The surface that this nanobody came to cover on bacterial Immunity protein 53 was made of helices and their adjoining loops, with aromatic, polar and charged side chains lying close together. Every structure and outcome here was computed, and none rested on a binding measurement.

Target sequence: MKNFQWLENWYESHHDGDWEHTYGIRIETIDNPGWKIEIDIAETKFENLEQIFCLIENNENDWHGIEIKNKKYTAVGDIKKLDFLIGKFRNIISTFSKKIIVAFEE

Starting nanobody: EVQLVESGGGQVETGGSLRLSCQASGSIDEINRIAWFRQRPGKEREFVATIRLYNDKATYGSSVKGRFTISRDNAKSTVYLQMNSLKPEDTAVYYCYAVSPDSVSWGQGTQVTVSS

Co-folded model of the target and the binder:
């Protein structure tokens, strides 16, 4: 499944006639240049995820930063990173689901 | 992959009640919400009720609010639709619907017929 289609399914799995009036997904360009993605995780089973802002910068054309704080995934990256930043969110969600299951079984 | 099996449909007189069940099996741990939709004769599928599995928050279509209640039984992976004060316009095939980021699943449907 492509990352953008997965993100569409993420939104579908959470809109219920009420949630989407407060929460959602925002994608915009930024002045670095690059992309910024914000994805609300409030009132989902992931809402207590936290990740301190982590910047990875290989050079001025290859960089990204990710944070989970205040029930929101916030990610930034260079002009080639839009699909990558969506993929990072997808991986975090998938990994967290598996980690919780394993932790409860131990 | 998630499989959904509806049951509890049938025929009832106006003012009567029915309880529909939707039993989920397979990869159910990733389901974020379950819903009921219905298709009335000659109409498109319409939303009836949904439950968010994280906190059991329920939301209803305007035509059924106050008459229908969605709930679930965690022990059996089952979601229910209690339908009270039924009307002839509630006659439809009722479908269970489960959604996760990785997949969506529909049940085969169960017929509800409300006689005058």
């Amino acid at each position: 499944m492509k990352n953008f289609q997965w993100l569409e399914n993420w939104y579908e799995s959470h809109h219920d006639g009420d949630w989407e009036h407060t929460y959602g997904i925002r994608i915009e360009t930024i002045d670095n240049p690059g992309w910024k993605i914000e994805i609300d995780i409030a009132e989902t089973k992931f809402e207590n995820l936290e990740q301190i802002f982590c910047l990875i910068e290989n050079n001025e054309n290859d960089w990204h930063g990710i944070e989970i704080k205040n029930k929101k995934y916030t990610a930034v990256g260079d002009i080639k990173k839009l699909d990558f930043l969506i993929g990072k969110f997808r991986n975090i969600i998938s990994t967290f689901s598996k980690k919780i299951i394993v932790a409860f079984e131990e | 992959e998630v499989q959904l099996v509806e049951s509890g449909g049938g025929q009832v007189e106006t003012g009567g009640s029915l309880r529909l069940s939707c039993q989920a099996s397979g990869s159910i741990d990733e389901i974020n919400r379950i819903a009921w939709f219905r298709q009335r004769p000659g109409k498109e599928r319409e939303f009836v009720a949904t439950i968010r599995l994280y906190n059991d928050k329920a939301t209803y279509g305007s035509s059924v609010k106050g008459r229908f209640t969605i709930s679930r039984d965690n022990a059996k992976s089952t979601v229910y639709l209690q339908m009270n004060s039924l009307k002839p316009e509630d006659t439809a095939v009722y479908y269970c619907y489960a959604v996760s980021p990785d997949s969506v699943s529909w049940g085969q449907g169960t017929q509800v017929t409300v006689s005058s």

Numbering ran sequentially along each chain, without an antibody scheme. All swaps were in the binder's recognition loops, CDR1 to CDR3, and each design was compared with the baseline, the best sequence up to that point. The starting nanobody had no reliable placement on the target.

The first design paired N32Q in CDR1 with Y97N in CDR3; neither original residue had assignable contacts. In terms of predicted binding, the pair made the nanobody inferior to the baseline, and it was dropped. The variant had no reliable placement either, so the cause stayed unclear.

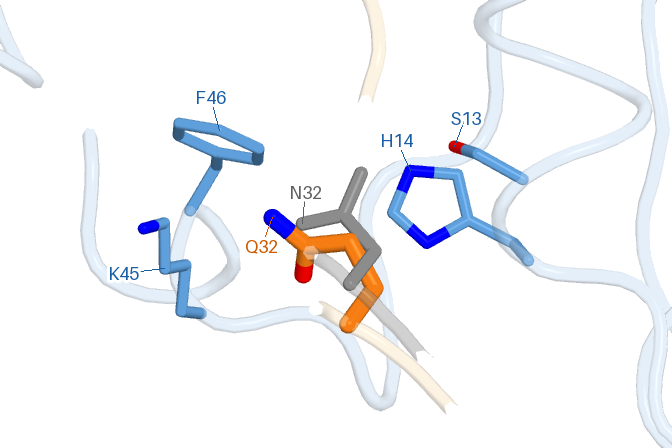
N32Q beside target Ser13, His14, Lys45 and Phe46, with the old side chain gray, the new one orange and target residues blue. These views use one predicted model apiece and draw its polar contacts as dashes; the text counts only contacts that most of the models share.

E30N replaced the binder's Glu30, a CDR1 acid with no known partners, with a shorter, neutral amide. When it was modeled, the complex was essentially unaffected. The binding position remained uncertain, and the starting sequence stayed the baseline.

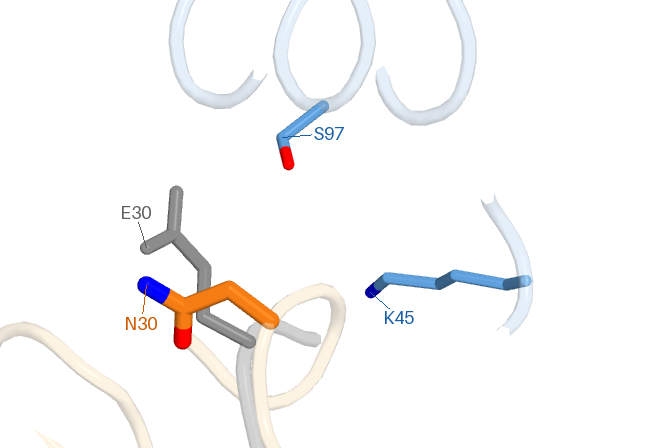
E30N with target Lys45 and Ser97.

D29G, R33Y, K57D and Y97F altered all three loops, again with no established contacts to consult. Introducing them brought a predicted decline in binding. Two charges had been removed and another reversed, but without a trustworthy complex the loss could not be traced. None was kept.

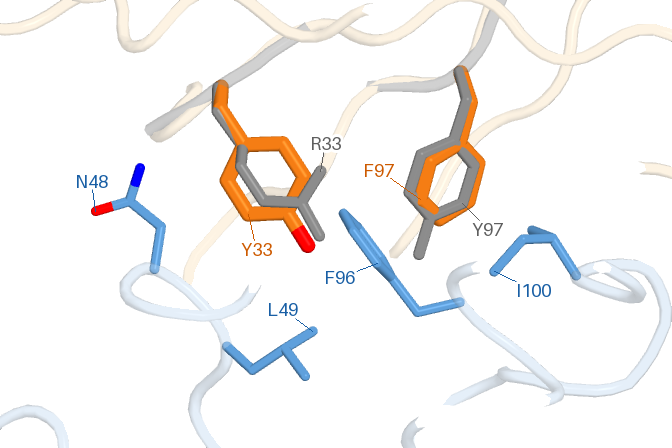
R33Y and Y97F near target Asn48, Leu49, Phe96 and Ile100, with the old binder laid onto the new pose.

R52T shortened and neutralized a CDR2 side chain, while P101L removed a rigid proline from CDR3. Neither old residue had defined partners. Given these swaps, the variant was expected to fall short of the baseline, and it was set aside. Its placement was too uncertain to suggest why.

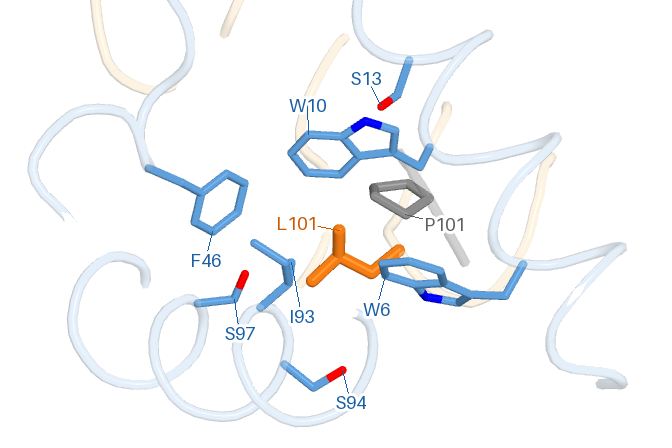
P101L among target Trp6, Trp10, Ser13, Phe46 and Ile93.

N32D turned the binder's Asn32, whose contacts were unresolved, into an acid of nearly the same shape. In predicted binding, this made the nanobody superior to the baseline. The complex now took a definite arrangement, with binder Asp32 hydrogen-bonding to target Ser13 and resting against Ser13 and His14 at the end of a helix. The negative charge plausibly suited a site near target Lys45. N32D was carried forward.

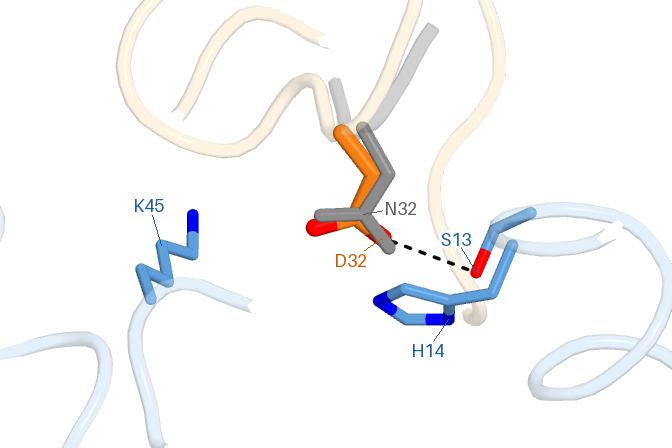
N32D with target Ser13, His14 and Lys45.

D29Y came with N55H. Binder Asp29 had made a backbone hydrogen bond to target Lys45, touched Ile101 and sat near the like-charged Glu105; binder Asn55 only grazed target Glu43. When the pair was modeled, the complex was about as stable as before. Binder Tyr29 lay against target Ile101, Phe104 and Glu105 and bonded to the Glu106 backbone, while binder His55 found no lasting partner. Packing grew elsewhere, but binder Asp32 lost its bond to target Ser13, and binder Lys57 its salt bridge to target Glu43. Gains and losses apparently canceled, and the baseline stood.

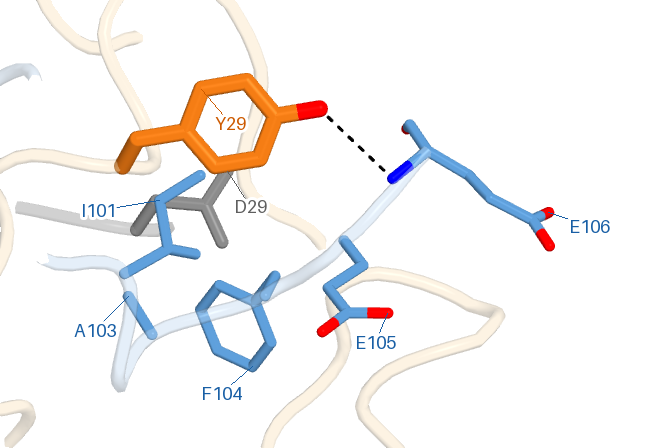
D29Y with target Ile101, Ala103, Phe104, Glu105 and Glu106.

D32R and R52W replaced the acid beside target Ser13 and His14, along with an arginine that had formed a salt bridge with target Asp16, bonded to the His14 and Glu43 backbones and leaned on Trp19. Introducing both produced a steep decline in predicted binding, and they were discarded. The nanobody lost its defined placement. Charge reversal near target Lys45 and loss of the arginine's polar network were both plausible causes.

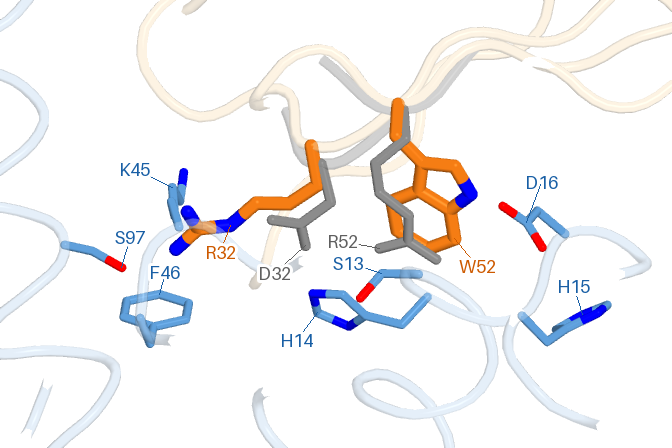
R52W and D32R laid onto the earlier pose, near target Ser13, His14, Asp16 and Lys45.

S27R put a long, positive side chain in place of a CDR1 serine that made no consistent target contact. Given this swap, the variant was expected to roughly equal the baseline. The arginine found no partner either, which probably explained the indifference, and it was not retained.

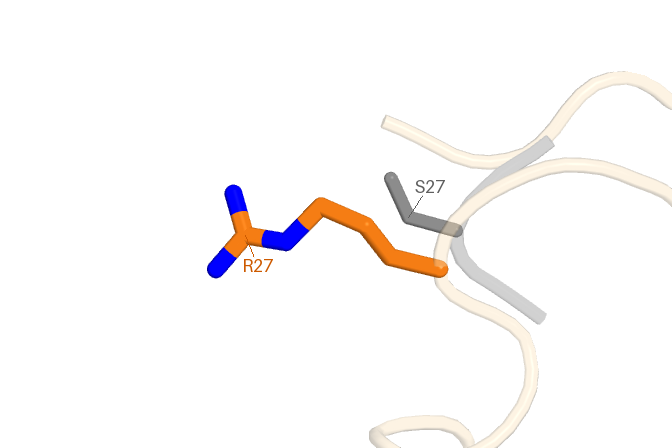
S27R, with no target residue close enough to draw.

R33S, T59Q, V99Y and D102T were tried together. Binder Arg33 had bonded to the backbone of target Glu12 and His15 and, like binder Val99, touched target Ser13. Binder Thr59 had rested on target Asp16 and Gly17, and binder Asp102 brushed target Trp6. For predicted binding, the set left the nanobody far inferior to the baseline and was rejected. No dependable arrangement survived. Lost arginine bonds or crowding by the tyrosine could have contributed.

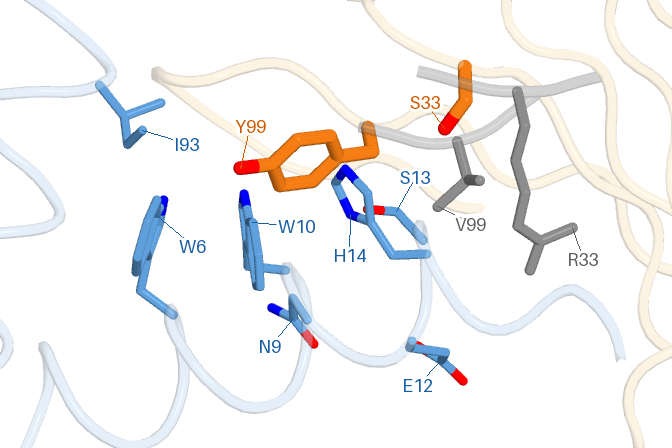
V99Y and R33S with target Trp6, Asn9, Trp10, Glu12 and Ser13.

Another design combined R33P, K57S, V99I and P101R. Binder Arg33 and Val99 had the contacts just described, while binder Lys57 formed salt bridges with target Asp18 and Glu43. Binder Pro101 nestled against target Trp6, Trp10 and Ser13, its backbone bonding to Asn9. When these swaps were modeled, the complex was severely destabilized, and none was kept. The placement became uncertain, perhaps because polar anchors vanished while adding one proline and removing another reshaped two loops.

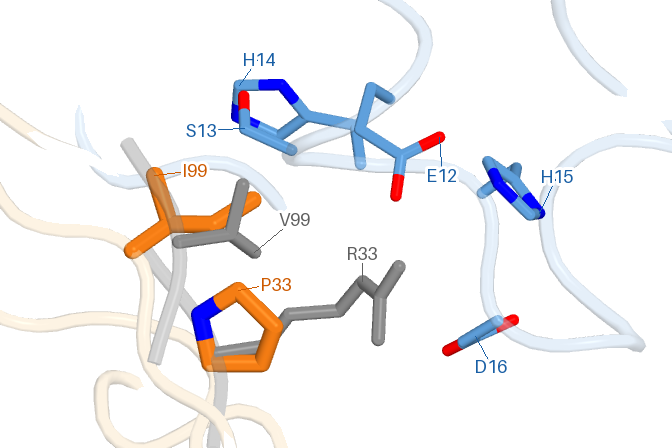
R33P and V99I laid onto the earlier pose, along target Glu12 through Asp16.

I31F enlarged a CDR1 residue that skimmed target Lys45, and V104K gave a charge to a CDR3 position with no regular contact. Introducing them yielded a predicted improvement in binding. Binder Phe31 still only skimmed the target, but binder Lys104 reached the first helix, hydrogen-bonding to target Asn9 and forming a salt bridge with Glu12. Binder Lys57 lost its bridge to target Glu43. The new polar contacts offered a likely explanation, although neither swap was tested alone. Both entered the baseline.

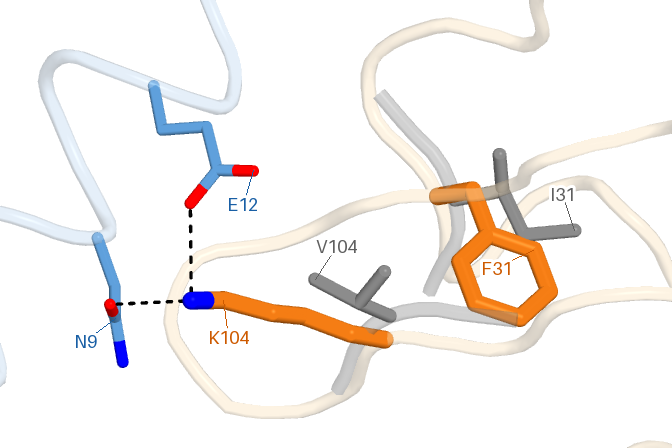
V104K and I31F, with target Asn9 and Glu12.

Y54T shrank a CDR2 tyrosine that had lain across target Glu43, Thr44, Lys45 and Glu47 and hydrogen-bonded to Glu47. Given this swap, the variant was expected to fall far short of the baseline. Binder Thr54 still touched target Thr44 and Lys45 and bonded to the Glu43 backbone, but no longer reached Glu47. Binder Arg52 also let go of target His14, gaining salt bridges to Asp18 and Glu43. The broad tyrosine ring seemed both to cover the target loop and to keep that arginine positioned, and it stayed.

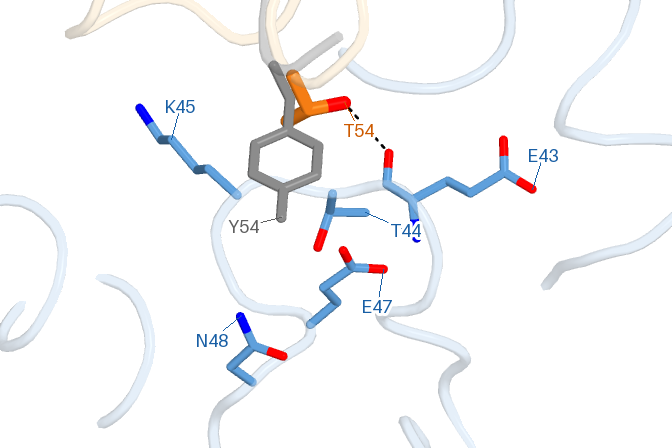
Y54T against target Glu43, Thr44, Lys45, Glu47 and Asn48.

D29Y, R33E, R52T and P101S spanned the interface. On the target, the outgoing aspartate had contacted Lys45 and Phe104, the two arginines had gripped the stretch from Glu12 to Asp16, and the proline had met Trp6, Asn9 and Trp10. In computed binding, the design was far inferior to the baseline and went no further. It had no credible placement. Removing both arginines while adding an acid probably suited this acidic patch poorly, though the individual effects were inseparable.

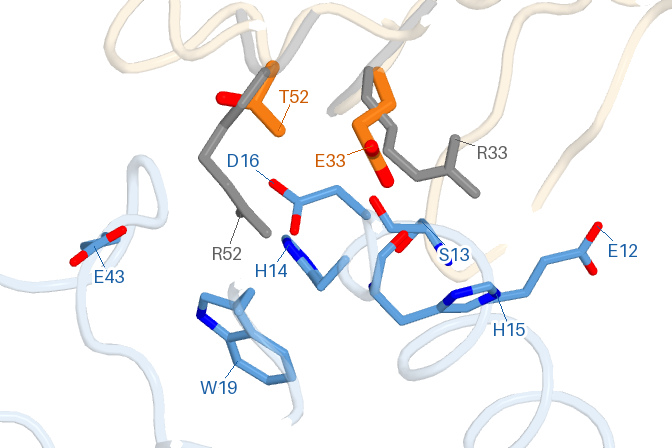
R33E and R52T laid onto the earlier pose, near target Glu12, His14, Asp16, Trp19 and Glu43.

D32N restored the original amide where binder Asp32, besides contacting target Ser13 and His14, by now formed a salt bridge with Lys45. Alongside it, S100Y enlarged a CDR3 serine that scarcely reached target Ser13. When both were modeled, the complex was strongly destabilized, and the baseline held. The loss of a defined placement fitted a need for the negative charge, but the tyrosine's bulk might also have interfered.

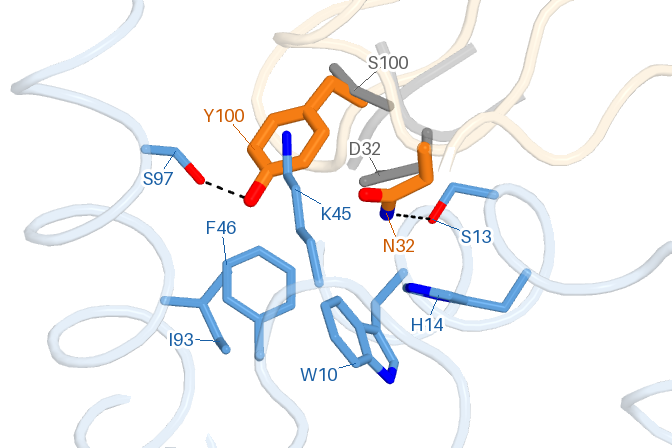
D32N and S100Y with target Trp10, Ser13, His14, Lys45 and Phe46.

D29E, E30I and I34M in CDR1 accompanied V99I in CDR3. Binder Asp29 had contacted target Lys45 and Phe104, and binder Glu30 grazed target Lys45 and Ile101. Binder Ile34 had no steady partner, while binder Val99 lay on target Glu12 and Ser13. Introducing the four gave an improvement in predicted binding. Binder Ile30 now packed against target Ile101; binder Glu29 and Ile99 kept their predecessors' contacts, and Met34 stayed off the target. Matching one hydrophobic side chain with another may have helped, but no swap was isolated. All four were carried forward.

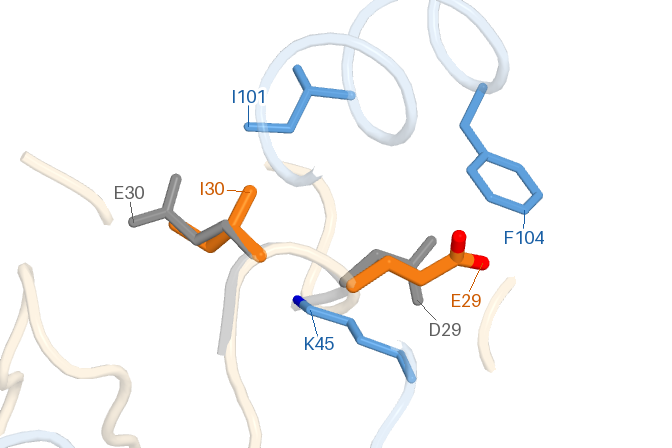
D29E and E30I with target Lys45, Ile101 and Phe104.

D32S removed the acid that had engaged target Ser13, His14 and Lys45, and Y97D replaced a tyrosine hydrogen-bonded to target Glu12. Given the pair, binding was expected to fall well below the baseline, so neither was adopted. Binder Ser32 preserved the contacts with target Ser13 and His14 but lacked the salt bridge. Binder Asp97 made no lasting contact and may have been repelled by target Glu12. Binder Arg33 also lost its bonds to the backbone of target Glu12 and Ser13, and binder Glu29 left target Phe104, suggesting a wider loosening.

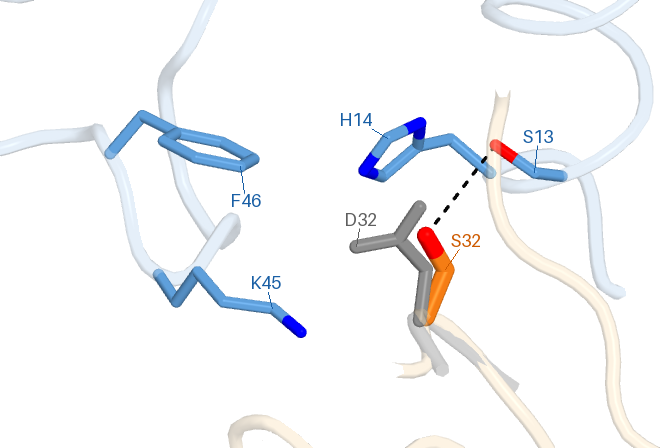
D32S with target Ser13, His14, Lys45 and Phe46.

S27R was tried on the updated baseline, where the serine still had no regular partner. In terms of predicted binding, it left the nanobody on par with the baseline and was not kept. This time binder Arg27 rested on target Phe104, but that contact at the rim apparently added little.

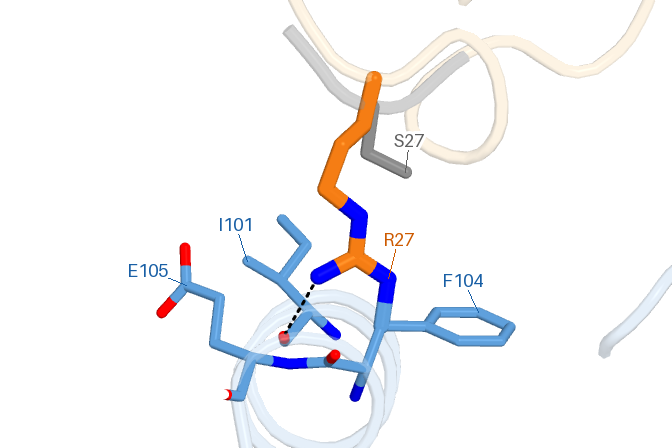
S27R with target Ile101, Phe104 and Glu105.

The best design overall carried D29E, E30I, I31F, N32D, I34M, V99I and V104K. It was predicted to bind far better than the start, with a confidently modeled interface.

Final nanobody: EVQLVESGGGQVETGGSLRLSCQASGSIEIFDRMAWFRQRPGKEREFVATIRLYNDKATYGSSVKGRFTISRDNAKSTVYLQMNSLKPEDTAVYYCYAISPDSKSWGQGTQVTVSS

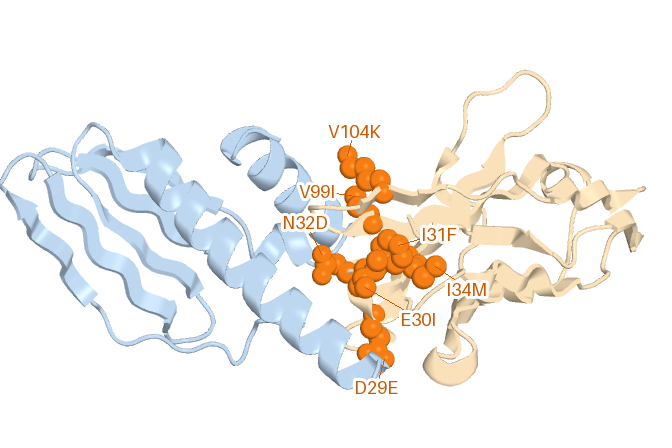
The whole final complex, with the target pale blue, the binder pale orange and side chains that differ from the start as orange spheres.

Taken together, the predictions favored a binder centered on the target's stretch from Glu12 to Asp16 and its neighboring Glu43 to Glu47 loop. Single swaps gave the clearest evidence: binder position 32 preferred a short acid beside target Ser13, His14 and Lys45, and binder position 54 a tyrosine able to span the loop and reach target Glu47.

Contacts and combined swaps supported the rest less directly. They favored binder arginines at 33 and 52 to bond to the target backbone, the latter also pairing with target Asp16, and binder Tyr97 and Lys104 as partners for target Glu12. Nonpolar packing flanked this polar center, with binder Pro101 on target Trp6 and Trp10 and binder Ile30 on target Ile101. Extra bulk at binder positions 27 and 29 brought no evident gain. The designs to avoid, by these predictions, were those that gave up the binder's acid at 32, shrank its Tyr54, or stripped out its anchoring arginines or Pro101.